User: I have a 91-residue minibinder for 3-demethoxyubiquinol 3-hydroxylase from Alphaproteobacteria. How does it sit on its target?

Target: MAATKPLPRPGRPGPSVDAMLRVDHAGEYSAVRIYDGQLAVFGRNPRHAALARMIKHMGEQEQVHLEAFNRLLNEREVRPTVMAPVWHAAGYALGAVTALMGEKAAMACTAAVEEVIDGHYARQEERLRKEDPALADLVAKFRADEQEHRDTAIEHGAKETPGYGLLSAVIKTGCRLAIRISEKI

Starting design: SLEDIKLALRFVLLFFRAAAALVQFILNQKVPETKKIKKIKKKVRKKLKKFKYHLDNFDVDNIDIKKLIDLIRAFLNLFKAVTELLRERAK

The two are predicted to dock like this:
């Protein structure tokens, strides 16, 4: 039966593995777009060449993650979120706006996003150890990359940006909202 | 369900209030300003006031689709003005 295709469910007690994959796919897609937006600001300026190369590398790692989730969605017949066009635009806008605020603000954006993603993956990994150990291993591997991105951003002045606490809070709230929406839609 | 929609809207409103606070912080930064930047800041303040008005008058417990659309439009107008300010500062 196409019983693996989840029906919309009221008040699910926790996301199904299918919903976890949909959220993870949306999250990786959004991360790629954030880095694209940052590169749109930094990539044309030779003074930012080293920073742009670093951001490009982090974006390429997120692209590898995204491709892995694309394959998983296809293999398990899980639809991507219907909000994909919104995340496409919002991720890019977030990356570009924070880059326009300065190098340290862009790094604060990266740190905040990666921190939310890492926490989200940690909770998933805990559940997946029982339900899907191979997927748990994949998520754990991707978590290591996210932690490295967060640490790199902090090394490059994320916490030194003016208004860091407020900026970080706004970004994290937006990320958590996006996760909640992607779990349902 | 209606309760799920209300919960989602509460998170959206929380995000909007945090965004308004960030815009106010940006406006209050002590940065040398050209006449052009001062003019754009005036526009941002106007859009922020309008956005806050729509935010304060939105009732999650009595959802009005027209008011939601107006709130989103006010946010987008504020976003455009803030982007203009940041681009001008980046010069």
């Amino acid at each position: 039966m196409a019983a693996t295709k989840p029906l919309p469910r009221p008040g699910r007690p926790g996301p199904s593995v299918d919903a976890m994959l949909r959220v993870d796919h949306a999250g990786e897609y959004s991360a790629v777009r954030i880095y694209d937006g940052q590169l749109a600001v930094f990539g044309r300026n030779p003074r930012h060449a080293a920073l742009a190369r670093m951001i490009k590398h982090m974006g390429e790692q997120e692209q590898v993650h995204l491709e892995a989730f694309n394959r998983l969605l296809n293999e398990r017949e899980v639809r991507p979120t219907v909000m994909a066009p919104v995340w496409h635009a919002a991720g890019y806008a977030l990356g570009a706006v924070t880059a326009l605020m300065g190098e340290k603000a862009a790094m604060a954006c990266t740190a905040a996003v990666e921190e939310v993603i890492d926490g989200h993956y940690a909770r998933q990994e805990e559940r997946l150890r029982k339900e899907d150990p191979a997927l748990a291993d994949l998520v754990a591997k991707f978590r290591a990359d996210e932690q490295e991105h967060r640490d790199t951003a902090i090394e490059h002045g994320a916490k030194e940006t003016p208004g860091y606490g407020l900026l970080s809070a706004v970004i994290k709230t937006g990320c958590r909202l996006a996760i909640r929406i992607s779990e349902k839609i | 369900s209606l309760e799920d929609i209300k919960l989602a809207l509460r998170f959206v409103l929380l995000f909007f209030r945090a965004a308004a606070a960030l815009v106010q912080f940006i406006l209050n930064q002590k940065v040398p300003e050209t006449k052009k930047i001062k003019k754009i800041k005036k526009k941002v303040r106007k859009k922020l006031k309008k956005f806050k008005y729509h935010l304060d008058n939105f009732d999650v417990d009595n959802i009005d689709i027209k008011k939601l659309i107006d709130l989103i439009r006010a946010f987008l107008n504020l976003f455009k003005a803030v982007t203009e300010l940041l681009r001008e500062r980046a010069k």

Reply: It uses two helices to make a mostly hydrophobic interface. On binder helix 1, Phe11 and Val12 meet target Leu177, while Leu14, Phe15, Ala18, Ala21 and Leu22 follow the target's helical surface from Gly174 back to Leu166. Binder Phe25 reaches a target loop, and Ile26 touches target Met101. On helix 3, Phe79, Leu86 and Arg87 cover target Ala93, Val97, Leu100 and Met101.

All structures and changes in binding here are computed, not measured. Each variant is compared with its parent, the best design so far.

User: Tell me plainly whether L86I helps or harms binding.

Reply: Binder Leu86 rests against target Leu100 and Met101, and the change is predicted to harm binding. The variant has no reliable pose, so its contacts are unknown. Isoleucine is just as greasy but branches nearer the backbone, which suggests that shape matters here.

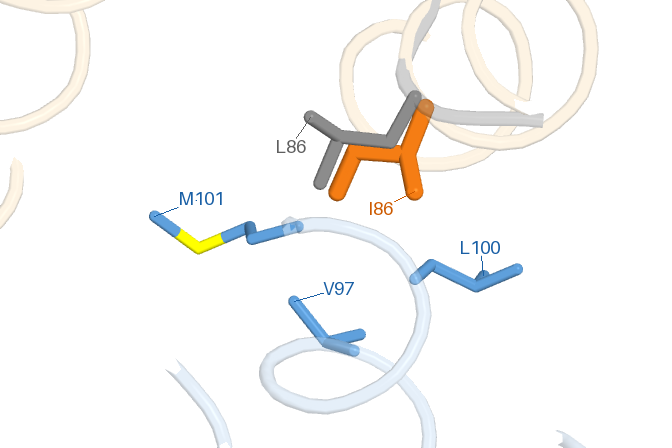
L86I is overlaid on the parent's pose, with the old side chain gray, the new one orange, and target Val97, Leu100 and Met101 blue. Only one of the repeated predictions is pictured each time, with dashes for its possible hydrogen bonds; the description keeps to bonds found in a majority of the models.

User: After D4T, how well does the binder bind?

Reply: Asp4, early in helix 1, only grazes target Lys184. With threonine, the binder is predicted to bind less well than before. Its placement is uncertain, but losing a negative charge near that lysine may be the cost.

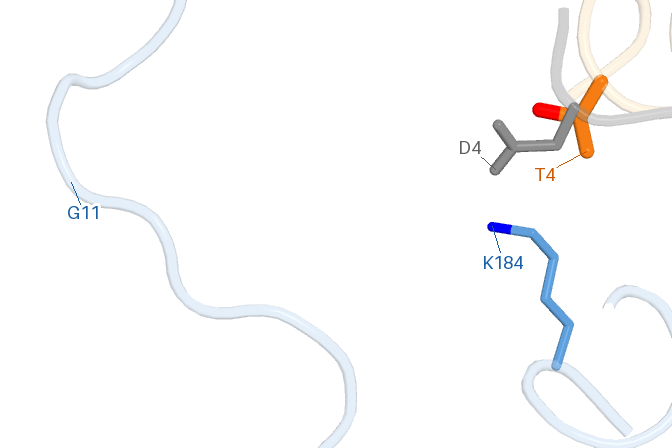
D4T is shown with target Gly11 and Lys184.

User: Are A18G and F79D together likely to make it stickier?

Reply: Binder Ala18 touches target Val170, and Phe79 lies across target Ala93 and Val97. No, the variant is predicted to be less sticky, with no clear pose. Glycine can loosen a helix, and aspartate brings charge to a nonpolar patch, so either could be responsible.

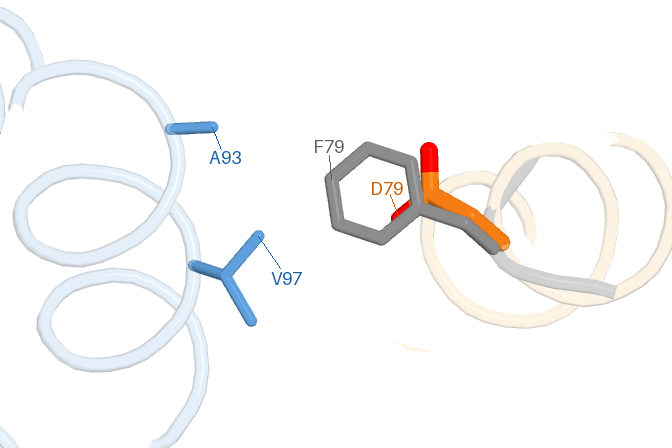
F79D is overlaid on the parent's pose beside target Ala93 and Val97.

User: Suppose L86Y replaces the leucine against target Leu100 and Met101. What happens to binding?

Reply: It is expected to weaken. No dependable pose emerges, though a rigid ring with a polar tip may fit this spot poorly.

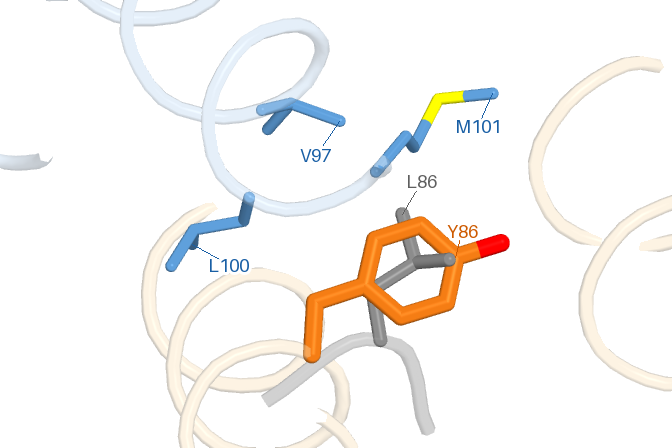
L86Y is shown with target Val97, Leu100 and Met101.

User: Explain what Q29V with L86W does to binding.

Reply: Gln29, in a binder loop, brushes target Pro162, while Leu86 contacts target Leu100 and Met101. The pair impairs predicted binding and leaves the pose unresolved. Tryptophan may be too bulky, but this variant cannot separate the two changes.

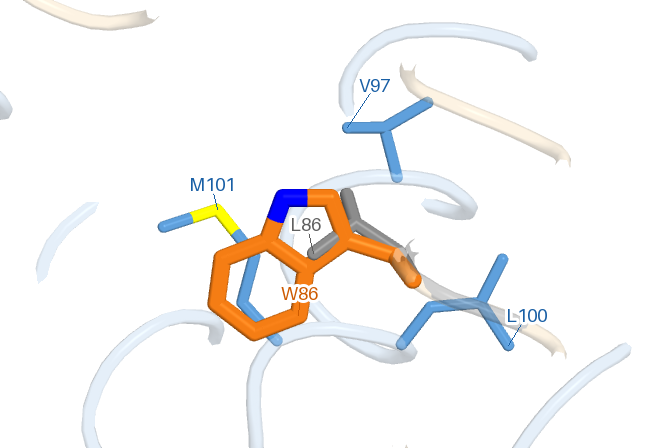
L86W is overlaid on the parent's pose near target Val97, Leu100 and Met101.

User: Does V12Y help or harm?

Reply: Binder Val12 sits against target Leu177, and the prediction is that tyrosine harms binding. The ring may crowd that site, though there is no trustworthy pose to confirm it.

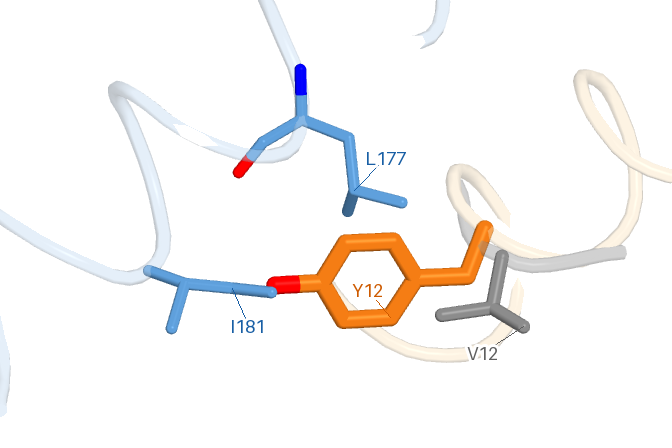
V12Y is overlaid on the parent's pose beside target Leu177 and Ile181.

User: How well does it bind after F25H?

Reply: Phe25, late in helix 1, covers target Pro162, Gly163 and Leu166. The variant is expected to bind less well. Its contacts are unclear, but histidine's smaller, more polar ring probably suits that surface less.

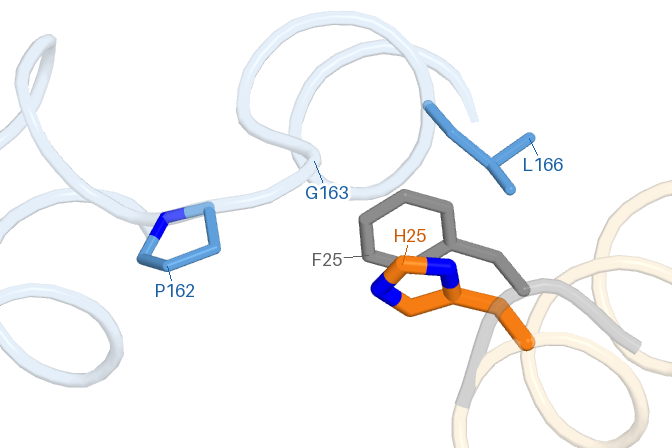
F25H is shown with target Pro162, Gly163 and Leu166.

User: Is F11V with A19K likely to make it stickier?

Reply: On helix 1, Phe11 leans on target Leu177, and Ala19 just reaches target Val170. No, the modelled variant is less sticky and cannot be placed reliably. Valine may give up hydrophobic contact, or lysine may put charge too near a greasy surface.

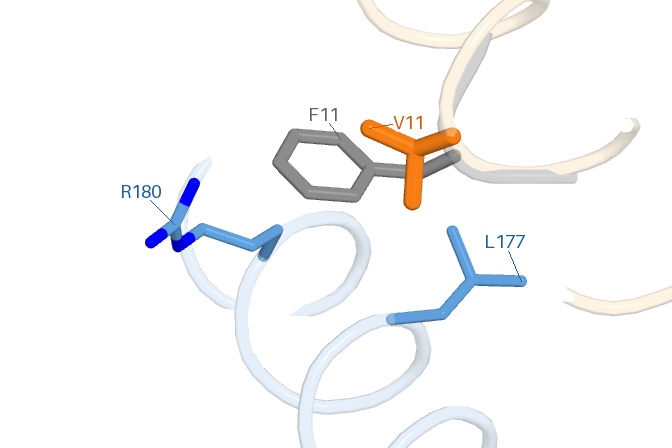
F11V is overlaid on the parent's pose near target Leu177 and Arg180.

User: Suppose A8W is introduced. What happens?

Reply: Ala8, on helix 1, lightly touches target Leu177. Binding is predicted to weaken. With no firm pose, I can only infer that there is too little room for tryptophan.

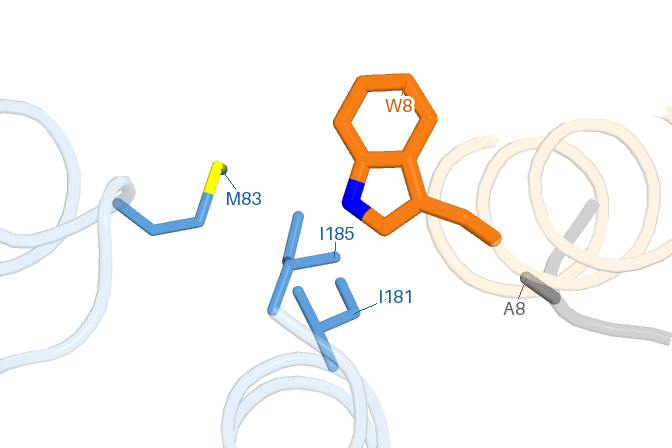
A8W is shown with target Met83, Ile181 and Ile185.

User: Explain what L86W does alone.

Reply: It again replaces the leucine against target Leu100 and Met101, and it impairs computed binding even without Q29V. The pose is again uncertain. Isoleucine, tyrosine and tryptophan all fall short, suggesting that this site prefers leucine's particular shape.

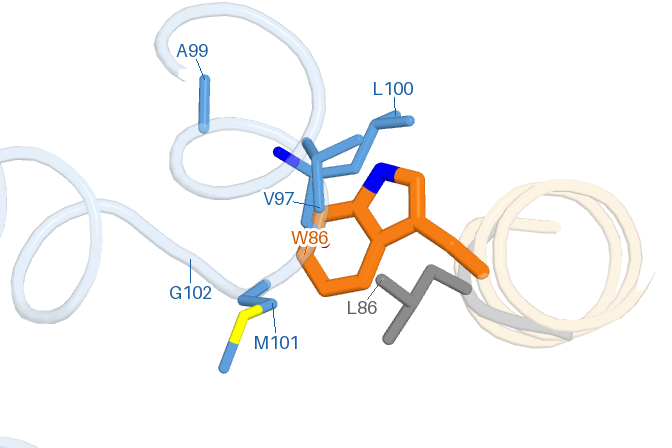
L86W is overlaid on the parent's pose with target Val97, Ala99, Leu100, Met101 and Gly102.

User: Tell me plainly whether F25N helps or harms.

Reply: It removes the binder ring that covers target Pro162, Gly163 and Leu166, and is predicted to harm binding, so the starting design remains the parent. No pose is convincing, but asparagine, like histidine, may be too small and polar for that patch.

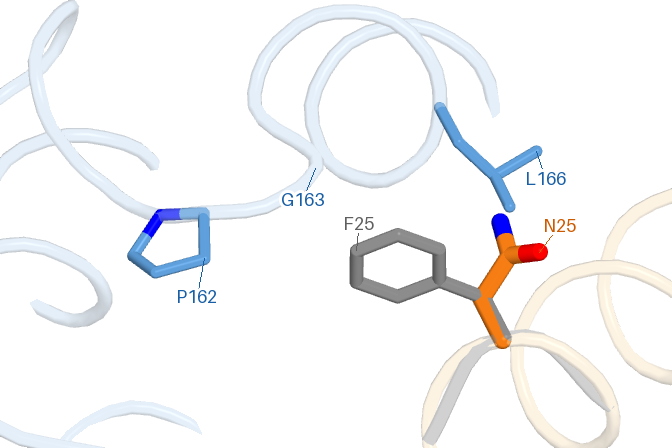
F25N is overlaid on the parent's pose beside target Pro162, Gly163 and Leu166.

User: After L7E, how well does it bind?

Reply: Leu7, on helix 1, has no consistent contact with the target. The variant is predicted to bind far better, and it becomes the parent. Binder Glu7 forms a salt bridge with target Arg12. Binder Phe11 also gains contact with target Thr173 and Arg176, while Phe25 loses target Leu166. An acid probably suits the positively charged surroundings better than an idle leucine, and may help settle the helix in place.

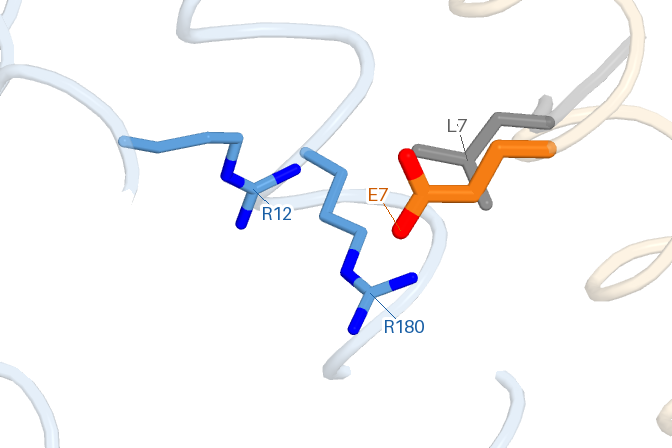
L7E is shown with target Arg12 and Arg180.

User: Is A18Q likely to make it stickier?

Reply: Binder Ala18, midway along helix 1, touches target Val170. Yes, the variant is predicted to be stickier and becomes the parent, keeping L7E. Gln18 holds on to target Val170, reaches target Ala169 and forms a hydrogen bond with target Thr173. The longer side chain seems to cover more surface while giving the threonine's hydroxyl a polar partner.

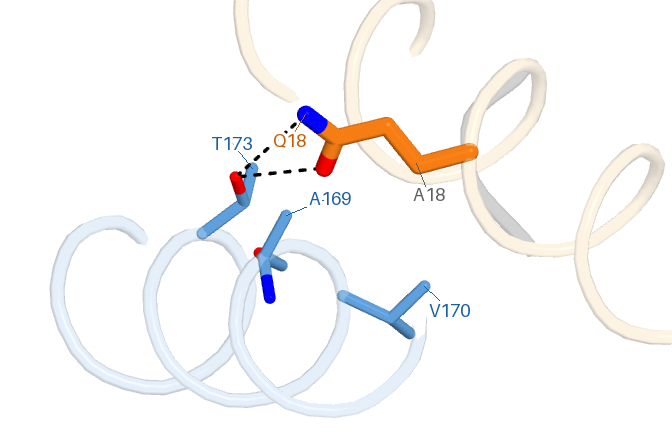
A18Q is shown with target Ala169, Val170 and Thr173.

User: Suppose E7Y and T83Y are introduced together. What happens?

Reply: In this parent, binder Glu7 only skims target Arg180, and Thr83, on helix 3, brushes target Val97 and Leu100. Predicted binding hardly changes, so neither change is kept. Tyr7 lies against target Arg180 and hydrogen bonds to it, while Tyr83 settles onto target Val97 and Leu100. These added contacts do not explain the flat result. Losing the acid might offset a gain, but neither change appears alone.

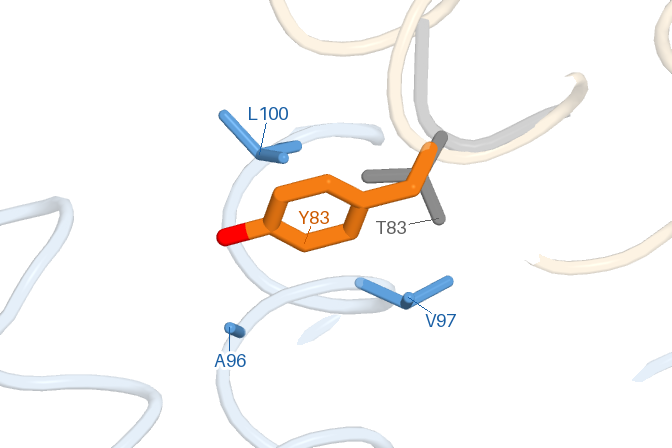
T83Y is shown with target Ala96, Val97 and Leu100.

User: Explain what F11M with V12L does to binding.

Reply: Binder Phe11 now contacts target Thr173, Arg176, Leu177 and Arg180, and binder Val12 meets target Leu177. The pair enhances predicted binding, and both changes are kept. Met11 retains those contacts except target Thr173, Leu12 stays on target Leu177, and binder Asp4 gains a salt bridge with target Lys184. Flexible methionine and longer leucine may let this end of the helix sit more snugly, though neither can be credited separately.

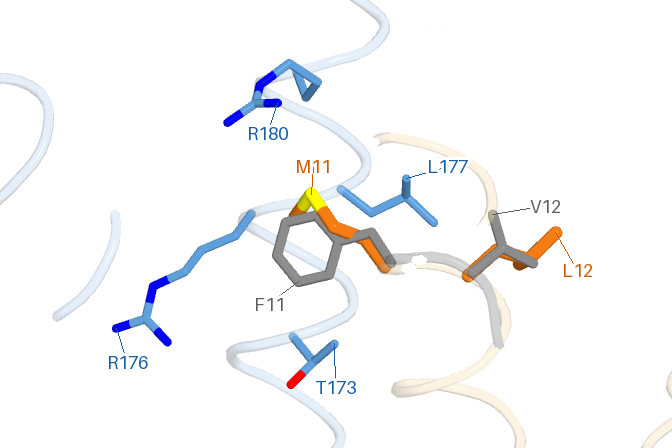
F11M and V12L are shown with target Thr173, Arg176, Leu177 and Arg180.

User: Which design ranks best overall?

Reply: The one carrying L7E, F11M, V12L and A18Q. Its predicted binding is far better than the starting design's, and its interface is modelled with confidence.

Final design: SLEDIKEALRMLLLFFRQAAALVQFILNQKVPETKKIKKIKKKVRKKLKKFKYHLDNFDVDNIDIKKLIDLIRAFLNLFKAVTELLRERAK

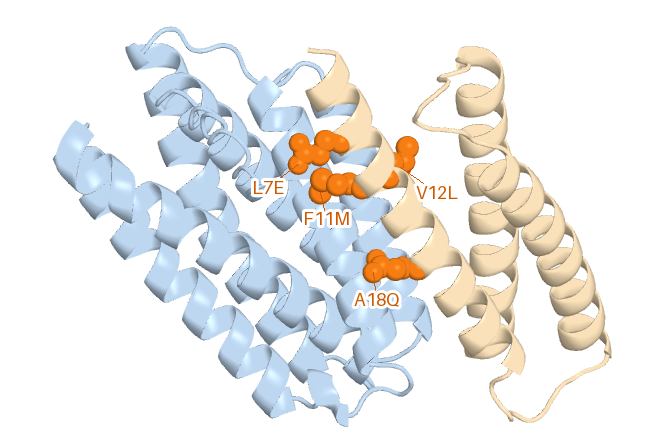
The whole final complex is shown with the target pale blue, the binder pale orange, and the side chains that differ from the start as orange spheres.

User: What does this target want from a binder?

Reply: The predictions favor a hydrophobic face with acids at one end. Binder Asp4 and Glu7 pair with target Lys184 and Arg180 in the final model, although the glutamate's partner varies between models. Around target Leu177, they favor the nonpolar pair Met11 and Leu12. Binder Leu14, Phe15, Ala21 and Leu22 continue the greasy stripe, with Gln18 supplying a hydrogen bond to target Thr173 and Phe25 covering the target loop. On helix 3, Phe79, Leu86 and Arg87 cover the second nonpolar patch.

The predictions argue against threonine at binder position 4, large rings at 8, 12 or 86, isoleucine at 86, and smaller polar residues at 25. Valine at 11, glycine at 18, lysine at 19 and aspartate at 79 are also suspect, but each appears only alongside another change.